# Shaping a minibinder for a NADAR domain

The target is a NADAR domain-containing protein.

Target sequence: MSINEPATHEHNDAATDSARRPRDVAELIERMRLGVRTKFVFFWGHRPERDGSPGRGCLSQWWPAPFAAHEHVFATAEHYMMWRKARLFGDEETAERILAAEHPHRAKALGREVRGFDQQEWERERFAAVVAGNVAKFAQHEEPRRFLRDTGDRVLVEASPRDRVWGIGLAADDPAAGDPERWPGLNLLGFALVEARETLREREPTG

Starting minibinder: MSEEQREVIEYIIANLALGYGTAKSLASAVKDKGLFDEKTEEKLLKMIYAAKADPKVKKIVVEKLNKILDNN

All structures and effects described here come from computer prediction rather than measurement, and real binding may differ.

## The target's prolines, Arg47 and His105

What happens when the binder has methionine in place of Tyr20 and aspartate in place of Asn66? The pair is predicted to stabilize the complex greatly, and both swaps are kept. Met20, in a binder loop, rests against the target's Pro64 and Pro66 as tyrosine did. On binder helix 4, Asn66 hydrogen-bonded to the target's Arg47, whereas the negatively charged Asp66 forms a salt bridge with it. Charge pairing is a plausible source of the gain, but flexible methionine may also fit the prolines better.

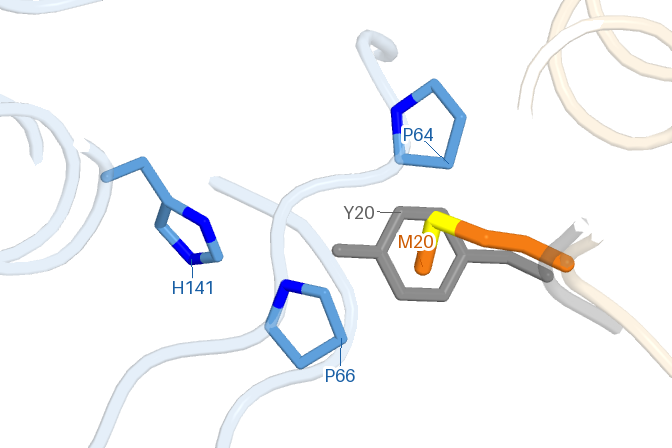
Methionine in place of Tyr20 near the target's Pro64 and Pro66, with the old side chain gray, the new one orange and target residues blue. In every panel, a dashed line is a polar contact in that particular model; the text follows the consensus of the predictions, so the two can differ.

Building on that, how does the binder fare with lysine in place of Ala17 and leucine in place of Ala29? It ranks higher and becomes the best design so far. On helix 1, Ala17 touched only the target's Pro48, while the longer lysine also reaches Gly52 and hydrogen-bonds to the backbone of Glu49. On helix 2, Leu29 extends alanine's contact with the target's His103 to His105. Both seem to use space that alanine left empty, though their contributions cannot be separated.

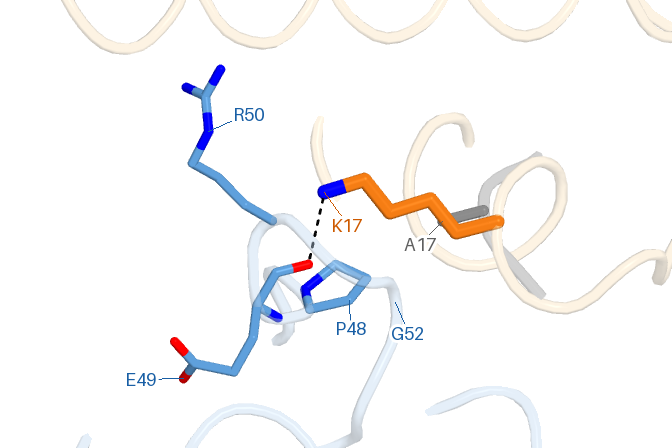
Lysine in place of Ala17, with the target's Pro48, Glu49, Arg50 and Gly52.

What does serine in place of Lys33 do on binder helix 2? This swap is predicted to strengthen binding and is carried forward. Lysine had no stable contact, but serine sits against the target's His105. Meanwhile, the binder's Glu4 leaves His105 for a salt bridge with the target's Arg162, and the binder's Asp32 gains a hydrogen bond to His103. Removing a long, positive side chain may let the helix settle near these histidines and the neighboring Arg106.

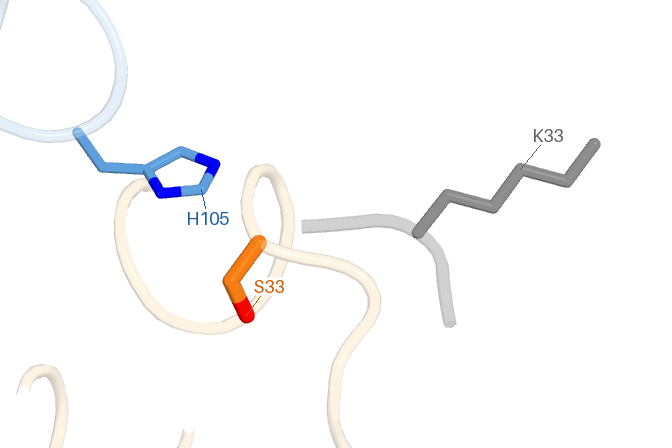
Serine in place of Lys33 beside the target's His105, with the old binder laid onto the new pose.

## Around the target's arginines and Glu102

How does binder helix 4 respond to tyrosine in place of both Asp66 and Asp70? The variant underperforms the best design so far in silico, so the aspartates stay. Asp66 formed a salt bridge with the target's Arg47, and Asp70 with Arg47 and Arg50. Tyr66 lies against those arginines and hydrogen-bonds to the backbone of Pro48, while Tyr70 hydrogen-bonds to Arg47. Neutral rings appear to be a poor substitute for negative charge here, even though other binder glutamates pick up salt bridges to the arginines.

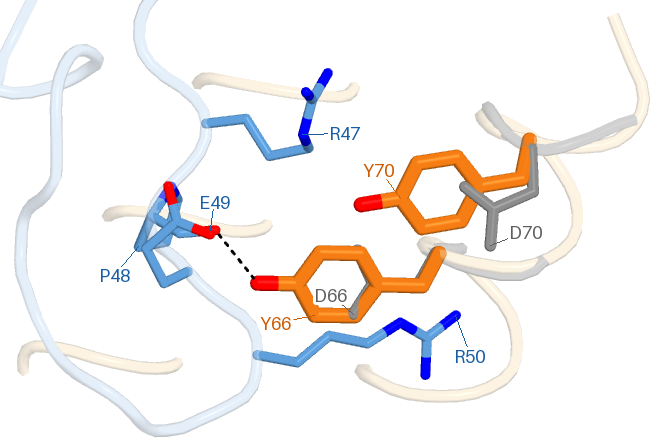
Tyrosines in place of Asp66 and Asp70, with the target's Arg47, Pro48, Glu49 and Arg50.

And tyrosine in place of Glu4, near the start of binder helix 1? Predicted binding is essentially unchanged, and the swap is not adopted. The salt bridge to the target's Arg162 gives way to a ring lying against that arginine. Either the new contact compensates, or this salt bridge contributes little.

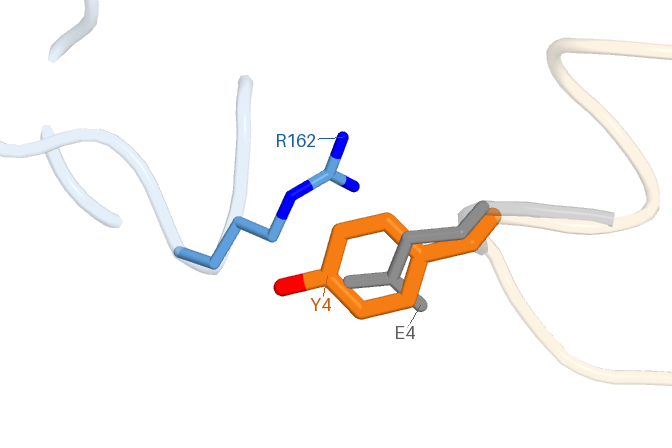
Tyrosine in place of Glu4, beside the target's Arg162.

What comes of glutamine in place of Glu10 together with serine in place of Lys24? The design ranks about level with the best so far, which is retained. On binder helix 1, glutamine preserves glutamate's hydrogen bond to the backbone of the target's His46 and its contact with His46 and Arg47. On helix 2, serine only grazes the target's Glu102, as lysine did. With so little altered, a level result makes sense.

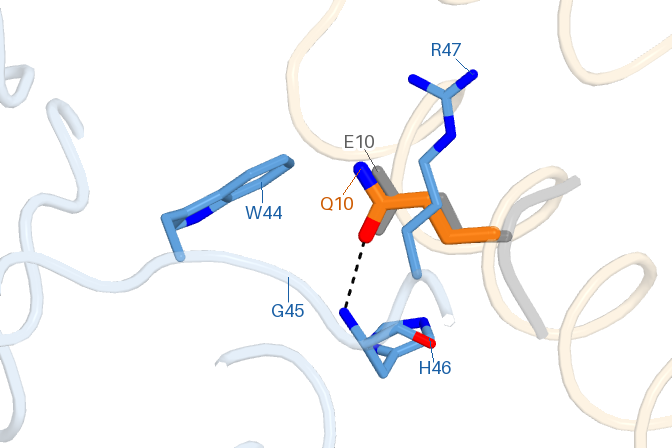
Glutamine in place of Glu10, with the target's Trp44, Gly45, His46 and Arg47.

Does tyrosine in place of the binder's Lys24 make a difference? It performs much the same in silico, so lysine remains. The ring makes fuller contact with the target's Glu102 than lysine did, but an added contact at what seems to be the interface's edge need not bring a gain.

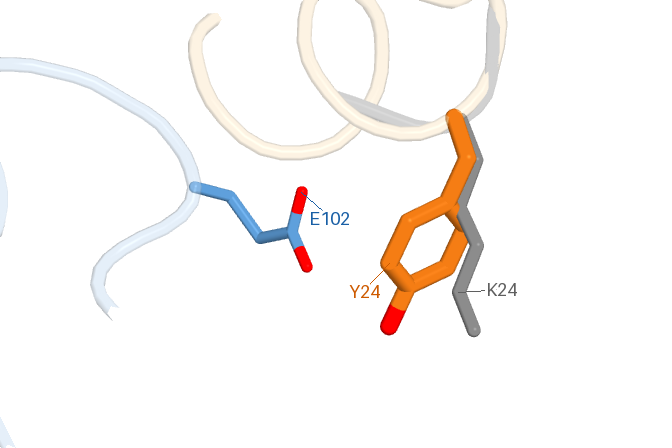
Tyrosine in place of Lys24, next to the target's Glu102.

## Binder helix 1 and its neighbors

What follows from leucine in place of Ala14, in the middle of binder helix 1? The binder is predicted to bind far more weakly, and the swap is dropped. Alanine nestled against the target's Pro48 and Pro64, and leucine touches His46 and Trp63 as well. However, the binder's Asn15 loses Pro64 and its Leu18 loses Trp63. The likely explanation is that this space is already snug, so extra bulk pushes neighboring residues off the target.

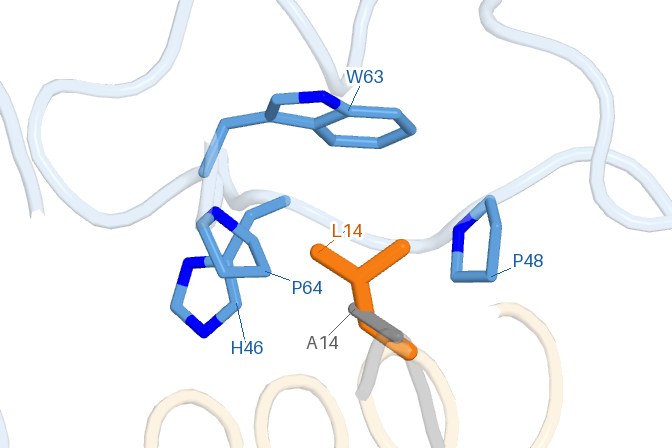
Leucine in place of Ala14, among the target's His46, Pro48, Trp63 and Pro64.

Where does the binder land with leucine in place of Glu4 and asparagine in place of Asp66? It ranks lower, and neither swap is kept. Leu4 gives up the salt bridge to the target's Arg162 and finds no lasting partner. Asn66 still hydrogen-bonds to the target's Arg47 but cannot pair charges with it. Since tyrosine at position 4 was tolerated, suspicion leans toward position 66, although tyrosine kept a contact that leucine lacks.

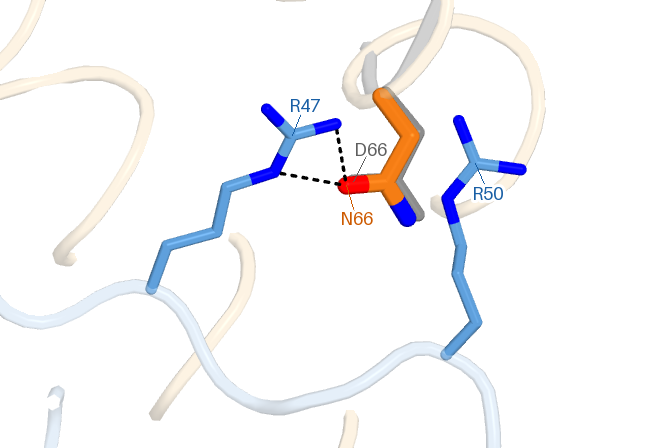
Asparagine in place of Asp66, with the target's Arg47 and Arg50.

What about histidine in place of Tyr11 and lysine in place of Asp32? Together they are predicted to destabilize the complex severely and are discarded. The binder's Tyr11 lay against the target's His46, Trp62 and Pro104, and the smaller histidine adds a hydrogen bond to His46 but loses Trp62. On helix 2, Asp32 hydrogen-bonded to the target's His103 and formed a salt bridge with Arg106. Lysine holds on to neither and may be repelled by the arginine. Either swap could account for the drop.

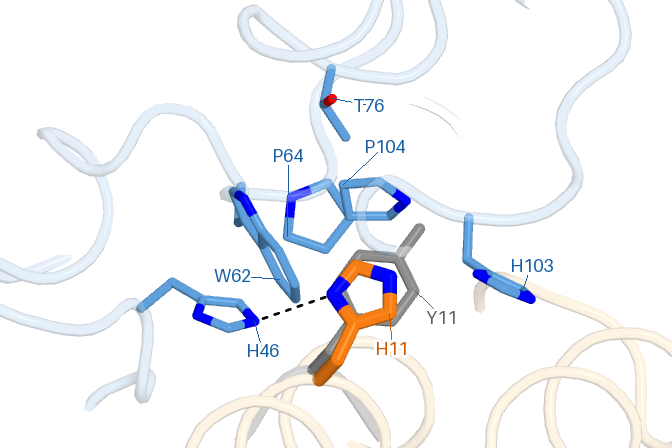
Histidine in place of Tyr11, with target residues including His46, Trp62 and Pro104.

How does binder helix 2 take alanine in place of Ser25 and threonine in place of Ser33? The ranking hardly moves, and the serines stay. Position 25 still touches the target's Glu102, and position 33 still touches His105. These similarly compact side chains seem to do the same jobs.

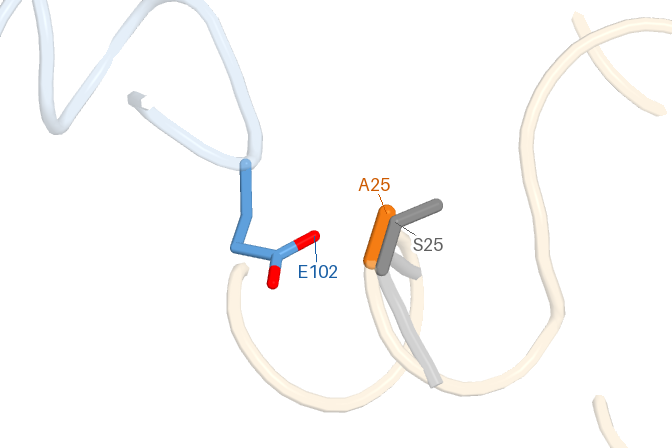
Alanine in place of Ser25, beside the target's Glu102.

## Along the target's Pro48 and Trp63

What is the effect of phenylalanine in place of both Ile13 and Leu18 on binder helix 1? The variant underperforms by a wide margin in silico and is set aside. Phe13 adds the target's Arg47 to isoleucine's contact with Pro48. Leu18 lay on the target's Trp63 and Pro64, whereas Phe18 keeps Trp63 but trades Pro64 for Pro48 and Gly52. The binder's Lys17 also loses its hold on Glu49 and Gly52, suggesting that the rings crowd this target loop.

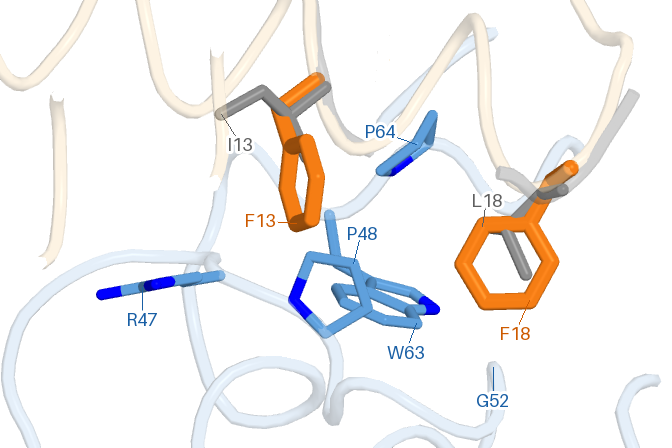
Phenylalanines in place of Ile13 and Leu18, with the target's Arg47, Pro48, Gly52, Trp63 and Pro64.

And if phenylalanine in place of Leu18 comes with tyrosine in place of Leu69? This pairing is predicted to weaken binding, so both leucines remain. Phe18 again leaves the target's Pro64, now spreading over Pro48 and Gly52 through Pro54, and the binder's Lys17 again loses Gly52. On helix 4, Tyr69 leans on the target's Arg47 as leucine did. The repeated pattern points toward Phe18, although it is never tested alone.

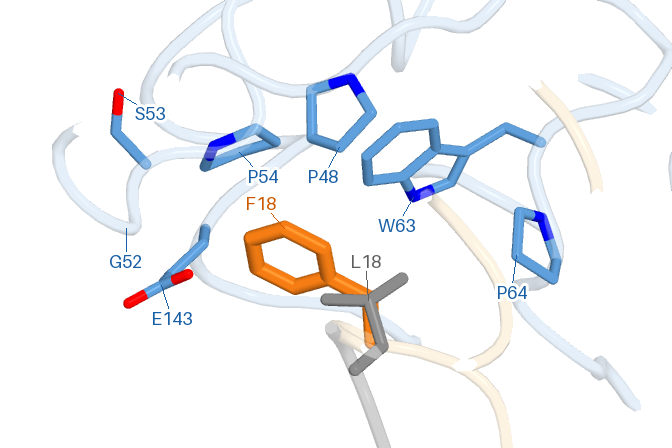
Phenylalanine in place of Leu18, with target residues including Pro48, Gly52, Ser53, Pro54, Trp63 and Pro64.

## The target's His46 and the surrounding surface

What results from alanine in place of Glu7 and histidine in place of Asn15, both on binder helix 1? The design ranks far lower and is not pursued. Ala7 keeps the backbone hydrogen bond to the target's His46, but its side chain touches Trp62 instead of His46, and the binder's Tyr11 loses Trp62. His15 meets the target's Pro64 as asparagine did. Disturbed packing around His46 may contribute, but these modest shifts do not fully explain so large a fall.

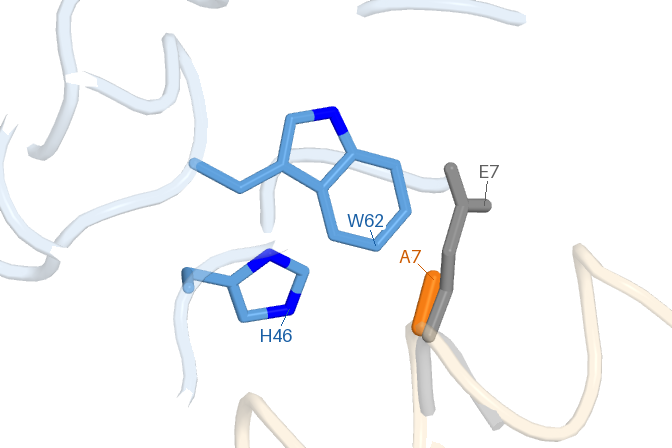
Alanine in place of Glu7, with the target's His46 and Trp62.

How does the binder do with valine in place of Met20 and arginine in place of Ser25? It is predicted to bind more weakly, and the best design so far stands. The shorter valine touches the target's Pro66 but no longer Pro64, which the binder's Asn15 also loses. Arg25 keeps serine's contact with the target's Glu102 and adds a hydrogen bond to the backbone of Ala101. Poorer coverage of the prolines or crowding by arginine could be responsible.

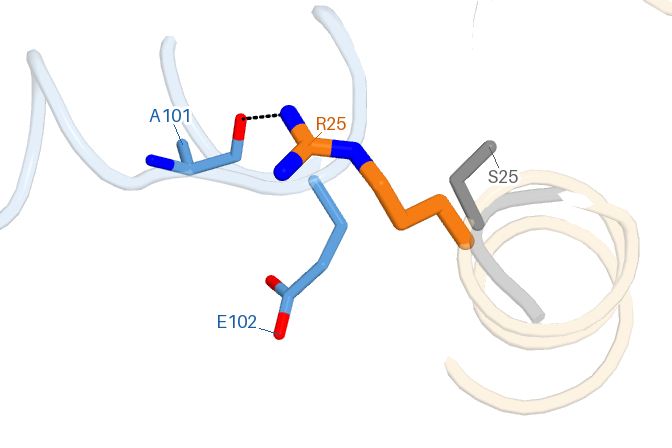
Arginine in place of Ser25, with the target's Ala101 and Glu102.

What does glutamine in place of the binder's Glu10 do on its own? Predicted stability stays about the same, and glutamate is retained. Glutamine again hydrogen-bonds to the backbone of the target's His46 and lies against His46 and Arg47. Negative charge therefore appears dispensable at this position.

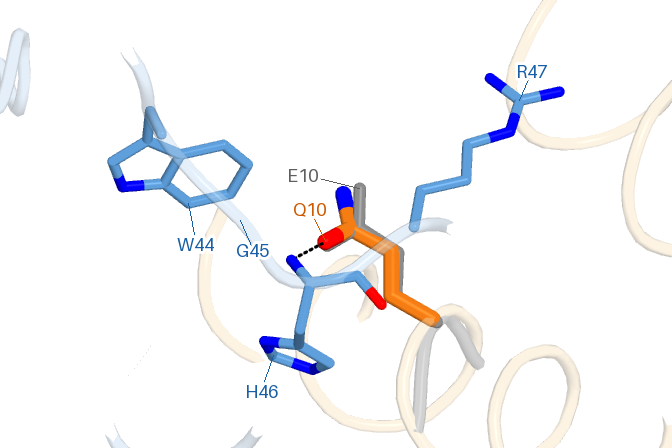
Glutamine alone in place of Glu10, with the target's Trp44, Gly45, His46 and Arg47.

What happens with serine in place of Tyr11 and tryptophan in place of Lys24? The binder underperforms drastically in silico, and both swaps are rejected. The prediction gives no reliable placement on the target, so new contacts cannot be described. Tyr11 had spanned the target's His46, Trp62 and Pro104, while Lys24 only brushed Glu102. Because position 24 tolerated serine and tyrosine, loss of the Tyr11 ring is the likelier cause, though tryptophan cannot be ruled out.

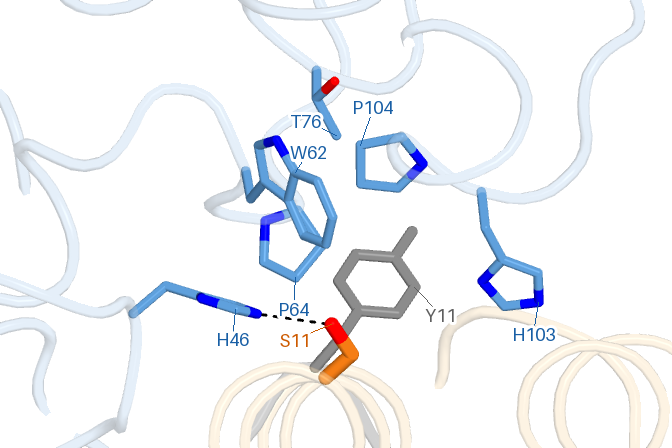
Serine in place of Tyr11, with target residues including His46, Trp62 and Pro104.

How does arginine in place of the binder's Glu10 compare? It is predicted to weaken binding sharply and is not kept. Arginine touches the target's Gly45, His46 and Arg47 but lacks glutamate's hydrogen bond to the His46 backbone. Since neutral glutamine was tolerated, the trouble probably lies in that missing bond, the added length, or a positive charge beside Arg47.

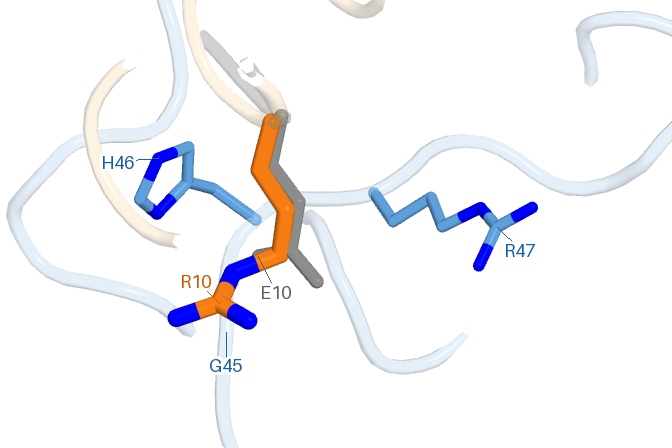
Arginine in place of Glu10, with the target's Gly45, His46 and Arg47.

## What this target wants from a binder

The best design overall comes from the third step and carries Lys17, Met20, Leu29, Ser33 and Asp66. It ranks far higher than the starting binder, and its interface is predicted with confidence.

Final sequence: MSEEQREVIEYIIANLKLGMGTAKSLASLVKDSGLFDEKTEEKLLKMIYAAKADPKVKKIVVEKLDKILDNN

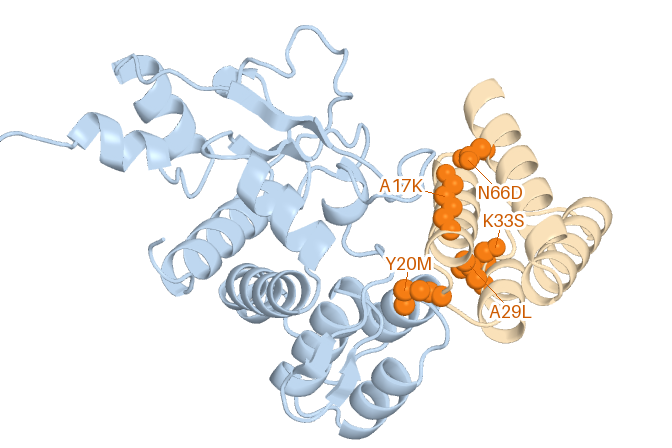
The whole final complex, with the target pale blue, the binder pale orange and the side chains that differ from the start as orange spheres.

The predictions favor a close fit of binder helix 1 against the target's loops. That means a small residue at position 14 and glutamate or glutamine at 10 to hydrogen-bond with the His46 backbone. Paired swaps suggest, less firmly, keeping Glu7, a large aromatic ring at 11, leucine at 18, and the reach of Lys17 and Met20.

On binder helix 2, the predictions favor a compact serine or threonine at 33 beside the target's His105, and probably leucine at 29. Acidic residues appear to suit the target's arginines, with Asp32 facing Arg106 and Asp66 and Asp70 facing the Arg47 and Arg50 patch. Binder positions 4 and 24 look more permissive.

The predictions argue against extra bulk at binder position 14 and arginine at 10, and probably against phenylalanine at 13 or 18, shrinking Tyr11, or giving up those aspartates. On this surface, a side chain that touches more of the target can still be a poor choice if it displaces its neighbors.